# Reading a minibinder's interface with toxin VapC

A glycine, with no side chain to get in the way, lets a binder come close to one helix of toxin VapC, a protein from the TACK group of archaea. Around it lie leucines, an isoleucine and many charged residues.

Target sequence: MDKGSKKREVEVLDASSIGILLGKMREKAVELLEGMITLDLAVYELGNLIWKEFFLKEKISRSEALDRAGDLAKVLGLMNLEKLRKEEDVKGAMMLAADLGLTFYDASYLYIAKSRNAILITEDGELLEKAKEAGVRAISAEEYLRARKLPS

Starting binder, with 67 residues and four helices: MKKNKKLSPEEILEETAKEDPGFMFRFLKALKHAAQAIELAKSSGLTISELFKKLLRADPDYWASFQ

The two are predicted to dock like this:
């Protein structure tokens, strides 16, 4: 992935941290998100959040939900979306899940972070704790912003 | 503030919204405005960073409100 400027760190974000950055930084979040890594799983997780706002909570219209889904795709399209497809990767994530007592979803984010020698950014307290046990540096979105002296 | 019970990422965000009632509104608005900014940068031949630098110069009061 190229975007014209170089980053010194490699970051992997889960859906919770992407959501927090957007909610705290609004559209300026995209300047930060560009080039960071997430799983394609985040598309489904954040898409389902929008669906709940429309269908279950009735806080937005059908038309708005459709528009926001398209907007989500554009925003996540700035990121490096990774997929777990190869046998060794799916098994590797499963091993982390089993060894650390994580859900497969959380272990998949952790696996990608470990494989990319990346910092994992998540709001999930259990994932933060278990990532450190796996030798992966992990912090919350707010800690990340504070370390970069960015608005939170 | 976070419980021991395992929550999915969207449930974590929903719990955040309970503690900050404006959070979901800001999240949805951020998606909309972010997508607009991405399209504007693309149509203007600018990087995202260049676009935001121009927007800050053109309307610093508006963009400073994100600080």

Every structure and outcome here is a computed prediction, and no affinity has been measured. Each variant carries one substitution and is compared with the parent, the best design up to that point.

## Binder helices 1 and 2

What does L to H at position 28, in helix 2, do? Predicted binding stays about the same, and the parent is kept. The leucine lies against target R68. Histidine keeps that contact, reaches target I60 and forms a hydrogen bond with target E53. Elsewhere, binder E10 loses its salt bridge to target K52, so gains and losses may cancel.

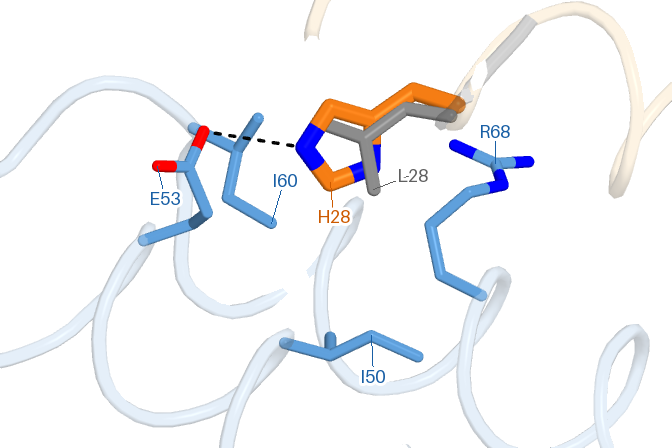
L to H at position 28 beside target E53, I60 and R68, with the old side chain gray, the new one orange and target residues blue. In every panel, a dashed line is a polar contact in that particular model; the text follows the consensus of the predictions, so the two can differ.

How about P to R at position 9, in helix 1? This variant is more likely to bind, by the model, and becomes the parent. Proline rests on target A15, S16 and E45. Arginine holds those contacts, extends to D14 and Y109, and forms salt bridges with E45 and D106. A long polar side chain probably suits this acidic patch better than proline, whose ring has no hydrogen bond to donate.

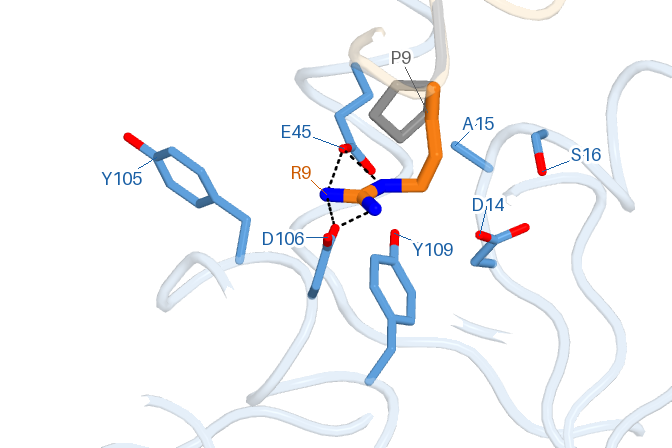
P to R at position 9, with target D14, E45, D106 and Y109.

Does H to Y at position 33, in helix 2, make a difference? Little changes in the prediction, so histidine stays. Either ring leans on target E27, and the larger one finds no new partner.

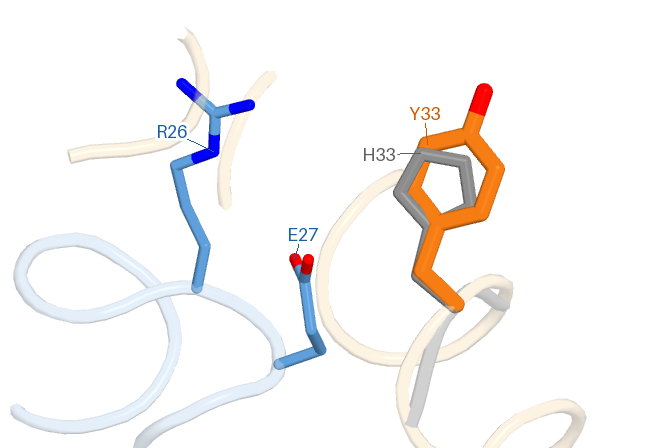
H to Y at position 33, with target R26 and E27.

What follows from F to M at position 23, also in helix 2? The substitution is predicted to weaken binding and is dropped. Both side chains touch target I20 and G23, so the contacts alone do not explain the loss. A flat, rigid ring may cover the backbone exposed at a glycine better than flexible methionine does.

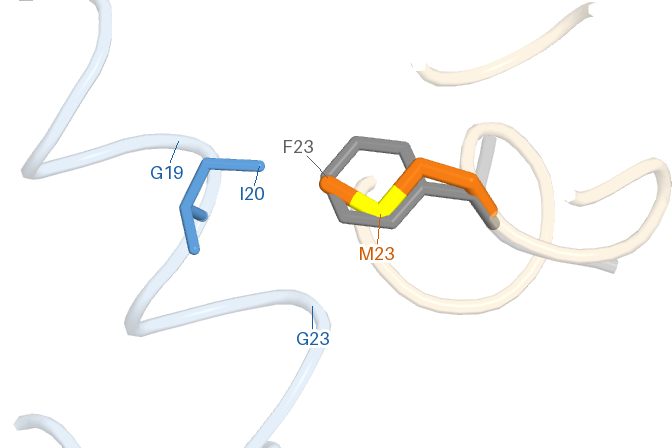
F to M at position 23, with target G19, I20 and G23.

And R to N at position 9? By the model, the variant is about as likely to bind as the parent, which keeps its arginine. Asparagine gives up the salt bridges and the reach to target D14 and Y109, but stays on A15 and S16 and donates a hydrogen bond to E45. A neutral polar group can apparently stand in for the charge.

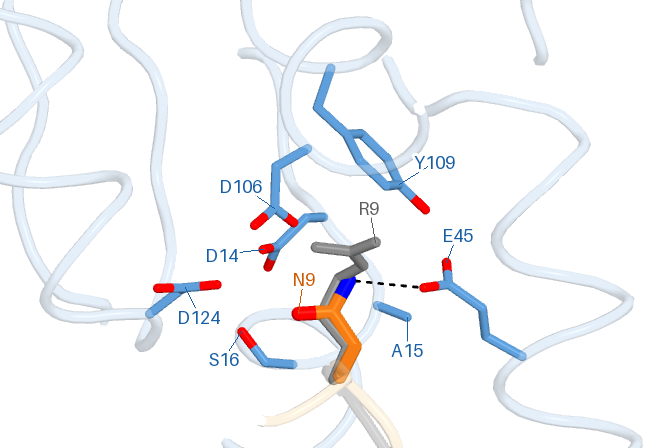
R to N at position 9, with target A15, S16, E45 and D106.

## The middle of helix 2 and the charges of helix 1

What happens with L to K at position 31? The variant is far less likely to bind, by the model, and is discarded. Leucine sits against target L72 and V75, whereas the lysine variant cannot be placed on the target with confidence. The likely difficulty is the cost of taking a charged group out of water and pressing it against hydrophobic side chains.

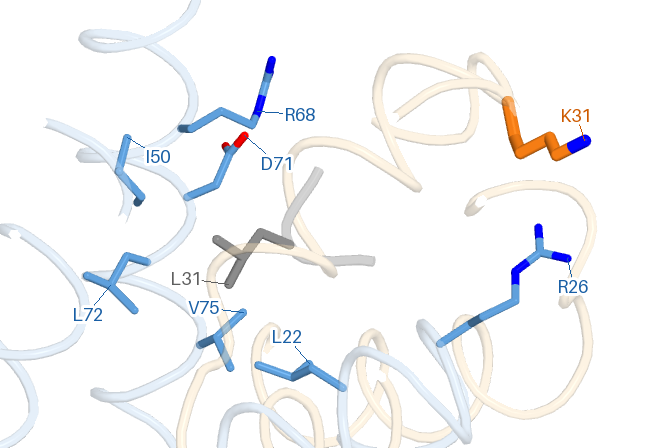
L to K at position 31, with the variant laid onto the parent's pose near target L22, L72 and V75.

How does E to K at position 14 fare? Predicted binding weakens sharply, and the glutamate is retained. It forms salt bridges with target K52 and K57. Lysine still touches target L49, but loses those bridges and puts a positive charge near K57, plausibly turning attraction into repulsion. Binder R26 also loses its hydrogen bond to the backbone of target G23.

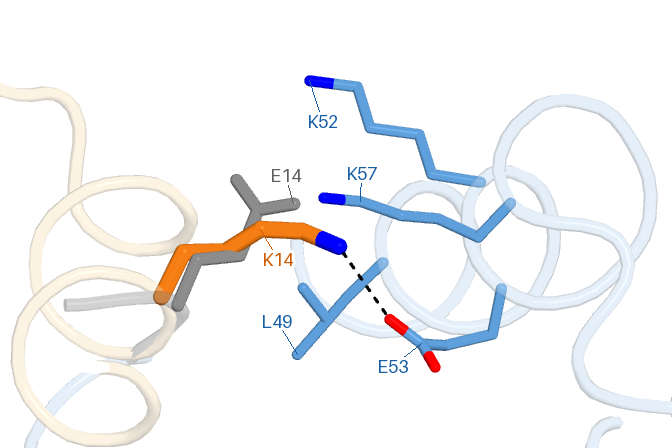
E to K at position 14, with target L49, K52 and K57.

What about E to K at position 10, one turn earlier? This substitution is predicted to weaken binding too, though less severely, and is left behind. Glutamate touches target L49, accepts a hydrogen bond from N48 and pairs with K52. Lysine abandons these for a salt bridge to target E126, while binder K6 loses its bridges to target D106, D124 and E126. The new pairing seems not to make up for the ones it disrupts.

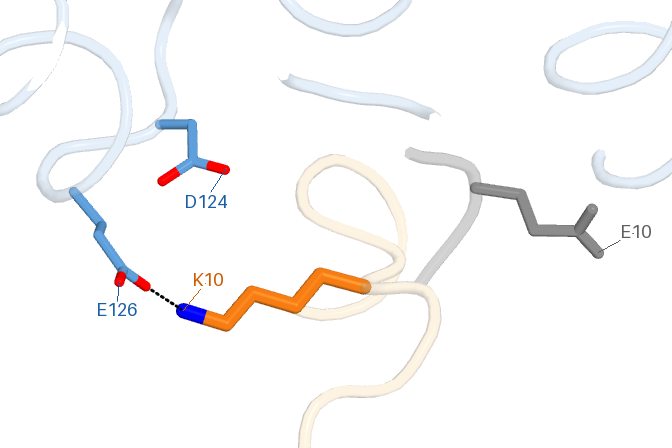
E to K at position 10, with the old binder laid onto the new pose near target D124 and E126.

Where does R to K at position 9 lead? The model finds no clear change in the likelihood of binding, and arginine remains. Lysine keeps the salt bridge to target D106 and trades the one to E45 for one to D124. With several carboxylates close together, the patch appears able to accommodate either basic side chain.

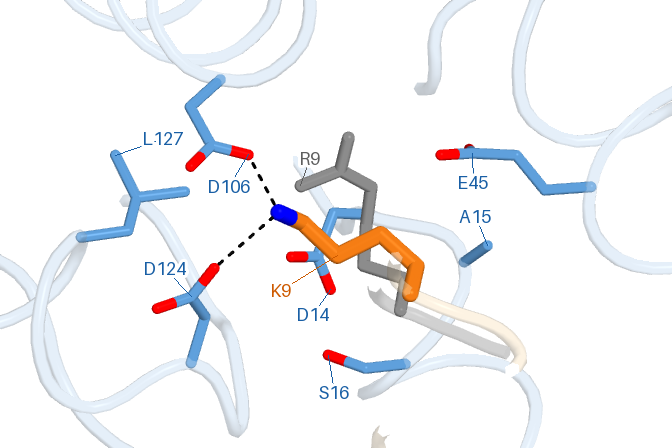
R to K at position 9, with target D14, E45, D106 and D124.

## Binder helix 3

What comes of I to F at position 48? Predicted binding holds level, and the parent stands. Isoleucine lies on target V30, E31 and E34, and phenylalanine additionally reaches L78. The surface evidently has room for a ring, but the extra contact brings no clear benefit.

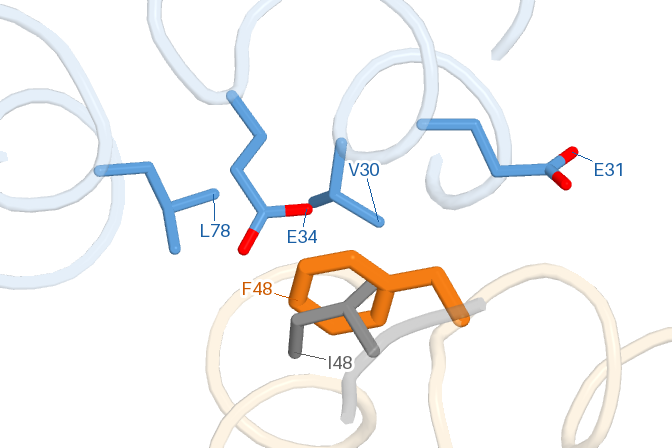
I to F at position 48, with target V30, E31, E34 and L78.

And L to A at position 51? This substitution is predicted to strengthen binding greatly, and the variant becomes the parent, with R9 carried along. Neither leucine nor alanine makes a lasting contact with the target, so direct contacts cannot explain the gain. Elsewhere, binder F23 now touches target G19 and K24, and binder L28 reaches target I60, while a few other contacts disappear. Perhaps the smaller side chain lets the binder's helices settle differently.

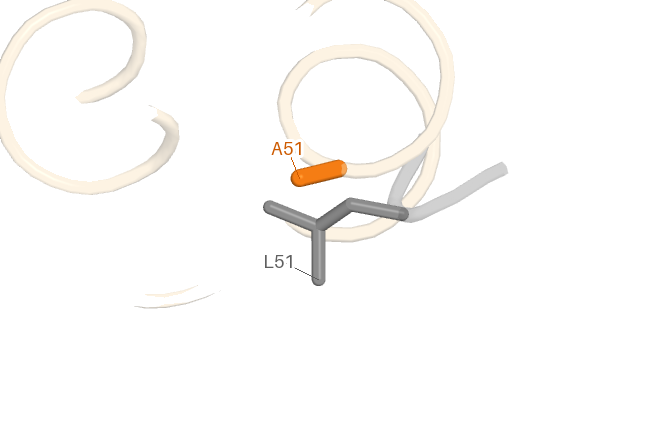
L to A at position 51, with the old binder laid onto the new pose and no target residue near enough to draw.

## The hydrophobic face and its edges

What is the effect of L to V at position 31? The variant is roughly as likely to bind, by the model, so leucine is kept. In this parent, leucine touches target L22, L72 and V75. The shorter valine keeps L72, loses L22 and V75, and meets D71. Taken with the lysine result, this suggests that hydrophobic character matters more here than exact size.

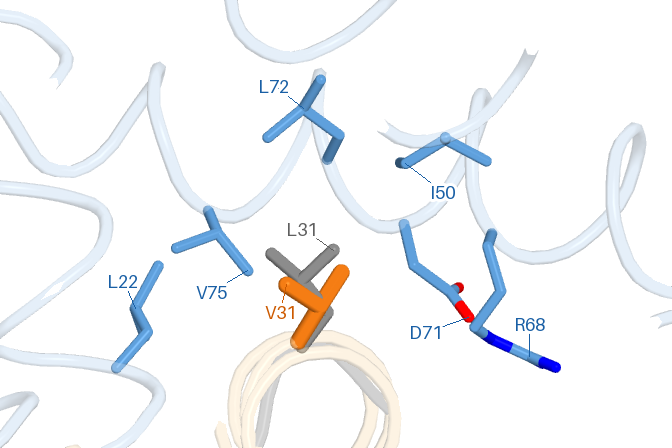
L to V at position 31, with target L22, D71, L72 and V75.

Does I to L at position 12, in helix 1, matter? It leaves predicted binding essentially unchanged and is not adopted. Isoleucine brushes target E123 and D124, and leucine only D124. Neither can pair with these acidic loop residues, which may be why the exchange has so little effect.

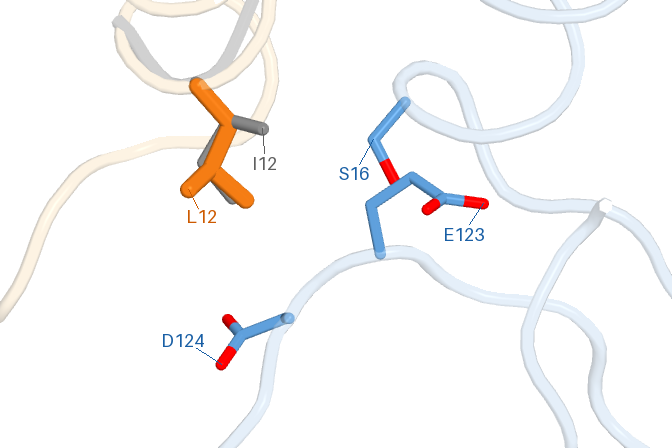
I to L at position 12, with target S16, E123 and D124.

How does Y to L at position 62, in helix 4, turn out? The model makes this variant less likely to bind, and tyrosine stays. Tyrosine only grazes target R26, and leucine has no consistent partner, a difference too small to account readily for the result. The effect may be indirect: amid other shifts, binder F23 loses target G19 and binder L31 loses target L22.

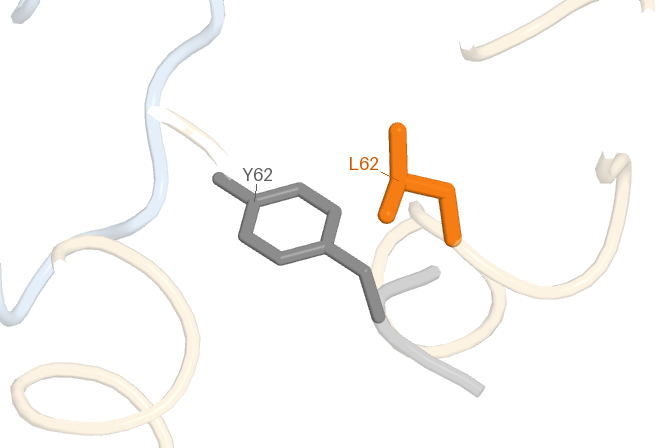
Y to L at position 62, with the old binder laid onto the new pose and no target residue near enough to draw.

What does L to H at position 28 do now that the parent carries R9 and A51? Again predicted binding hardly moves, and leucine remains. Histidine preserves the contacts with target I60 and R68 and adds the hydrogen bond to E53. That bond may only repay the cost of removing polar groups from water.

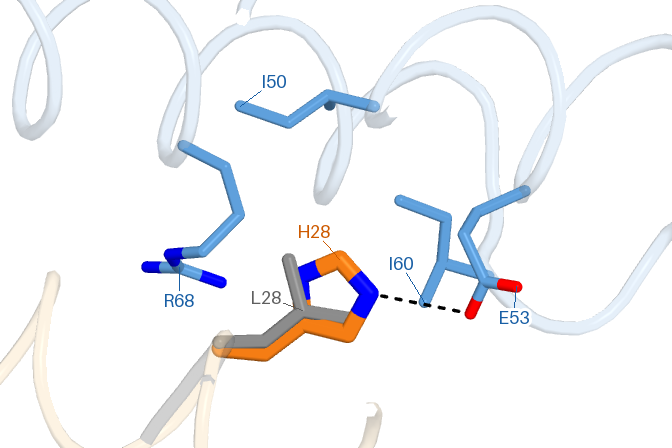
L to H at position 28, with target I50, E53, I60 and R68.

What about R to I at position 9? A large weakening of binding is predicted, and the substitution is rejected. Isoleucine touches target A15, S16 and E45, much as proline did, but loses D14, Y109 and the salt bridges to E45 and D106. Since asparagine and lysine were tolerated in the earlier parent, the likely problem is covering carboxylates without offering them a polar partner.

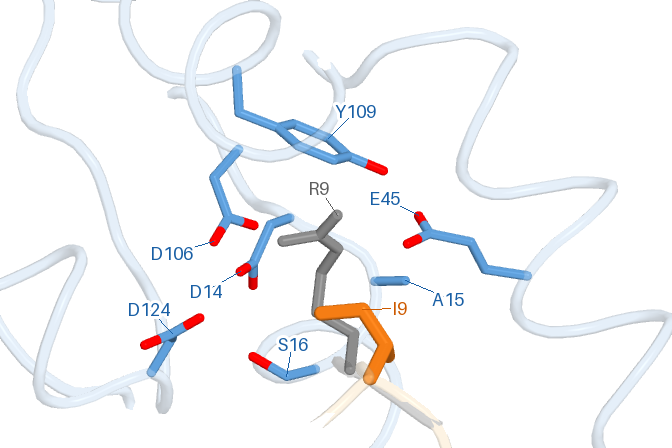
R to I at position 9, with target A15, S16, E45 and D106.

## The whole interface

The best design carries P to R at position 9 and L to A at position 51. By the model, it is far more likely to bind than the starting design, and its interface is predicted with confidence.

Final sequence: MKKNKKLSREEILEETAKEDPGFMFRFLKALKHAAQAIELAKSSGLTISEAFKKLLRADPDYWASFQ

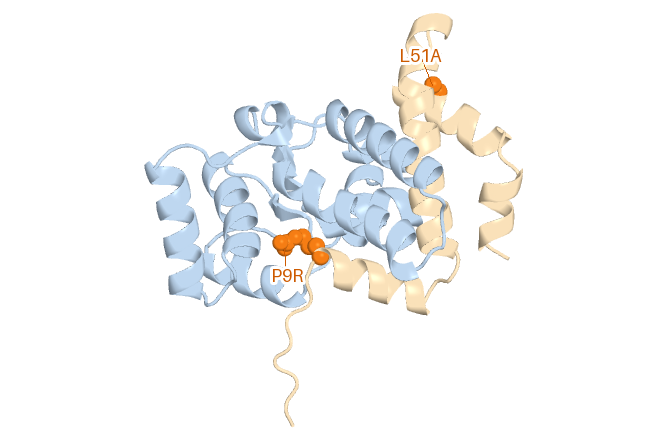
The final complex, with the target pale blue, the binder pale orange and the side chains that differ from the start as orange spheres.

The predictions favor a hydrophobic center bordered by matched polar groups. Binder position 23 prefers phenylalanine to methionine over target G19, I20 and G23. Position 31 takes leucine or valine against target L72, but not lysine. Binder L13 and F27 also lie in this center, though neither was varied.

Along helix 1, position 9 favors a hydrogen bond donor for the acidic patch around target E45 and D106. Arginine, lysine and asparagine perform alike, while proline and isoleucine are best avoided. Positions 10 and 14 face target K52, with 14 also reaching K57, and both favor glutamate over lysine.

Positions 12, 28, 33 and 48 tolerate the alternatives tried. Away from the main contacts, the predictions favor alanine at 51 and tyrosine at 62 over leucine at either, possibly because these residues shape how the binder presents its helices to the target.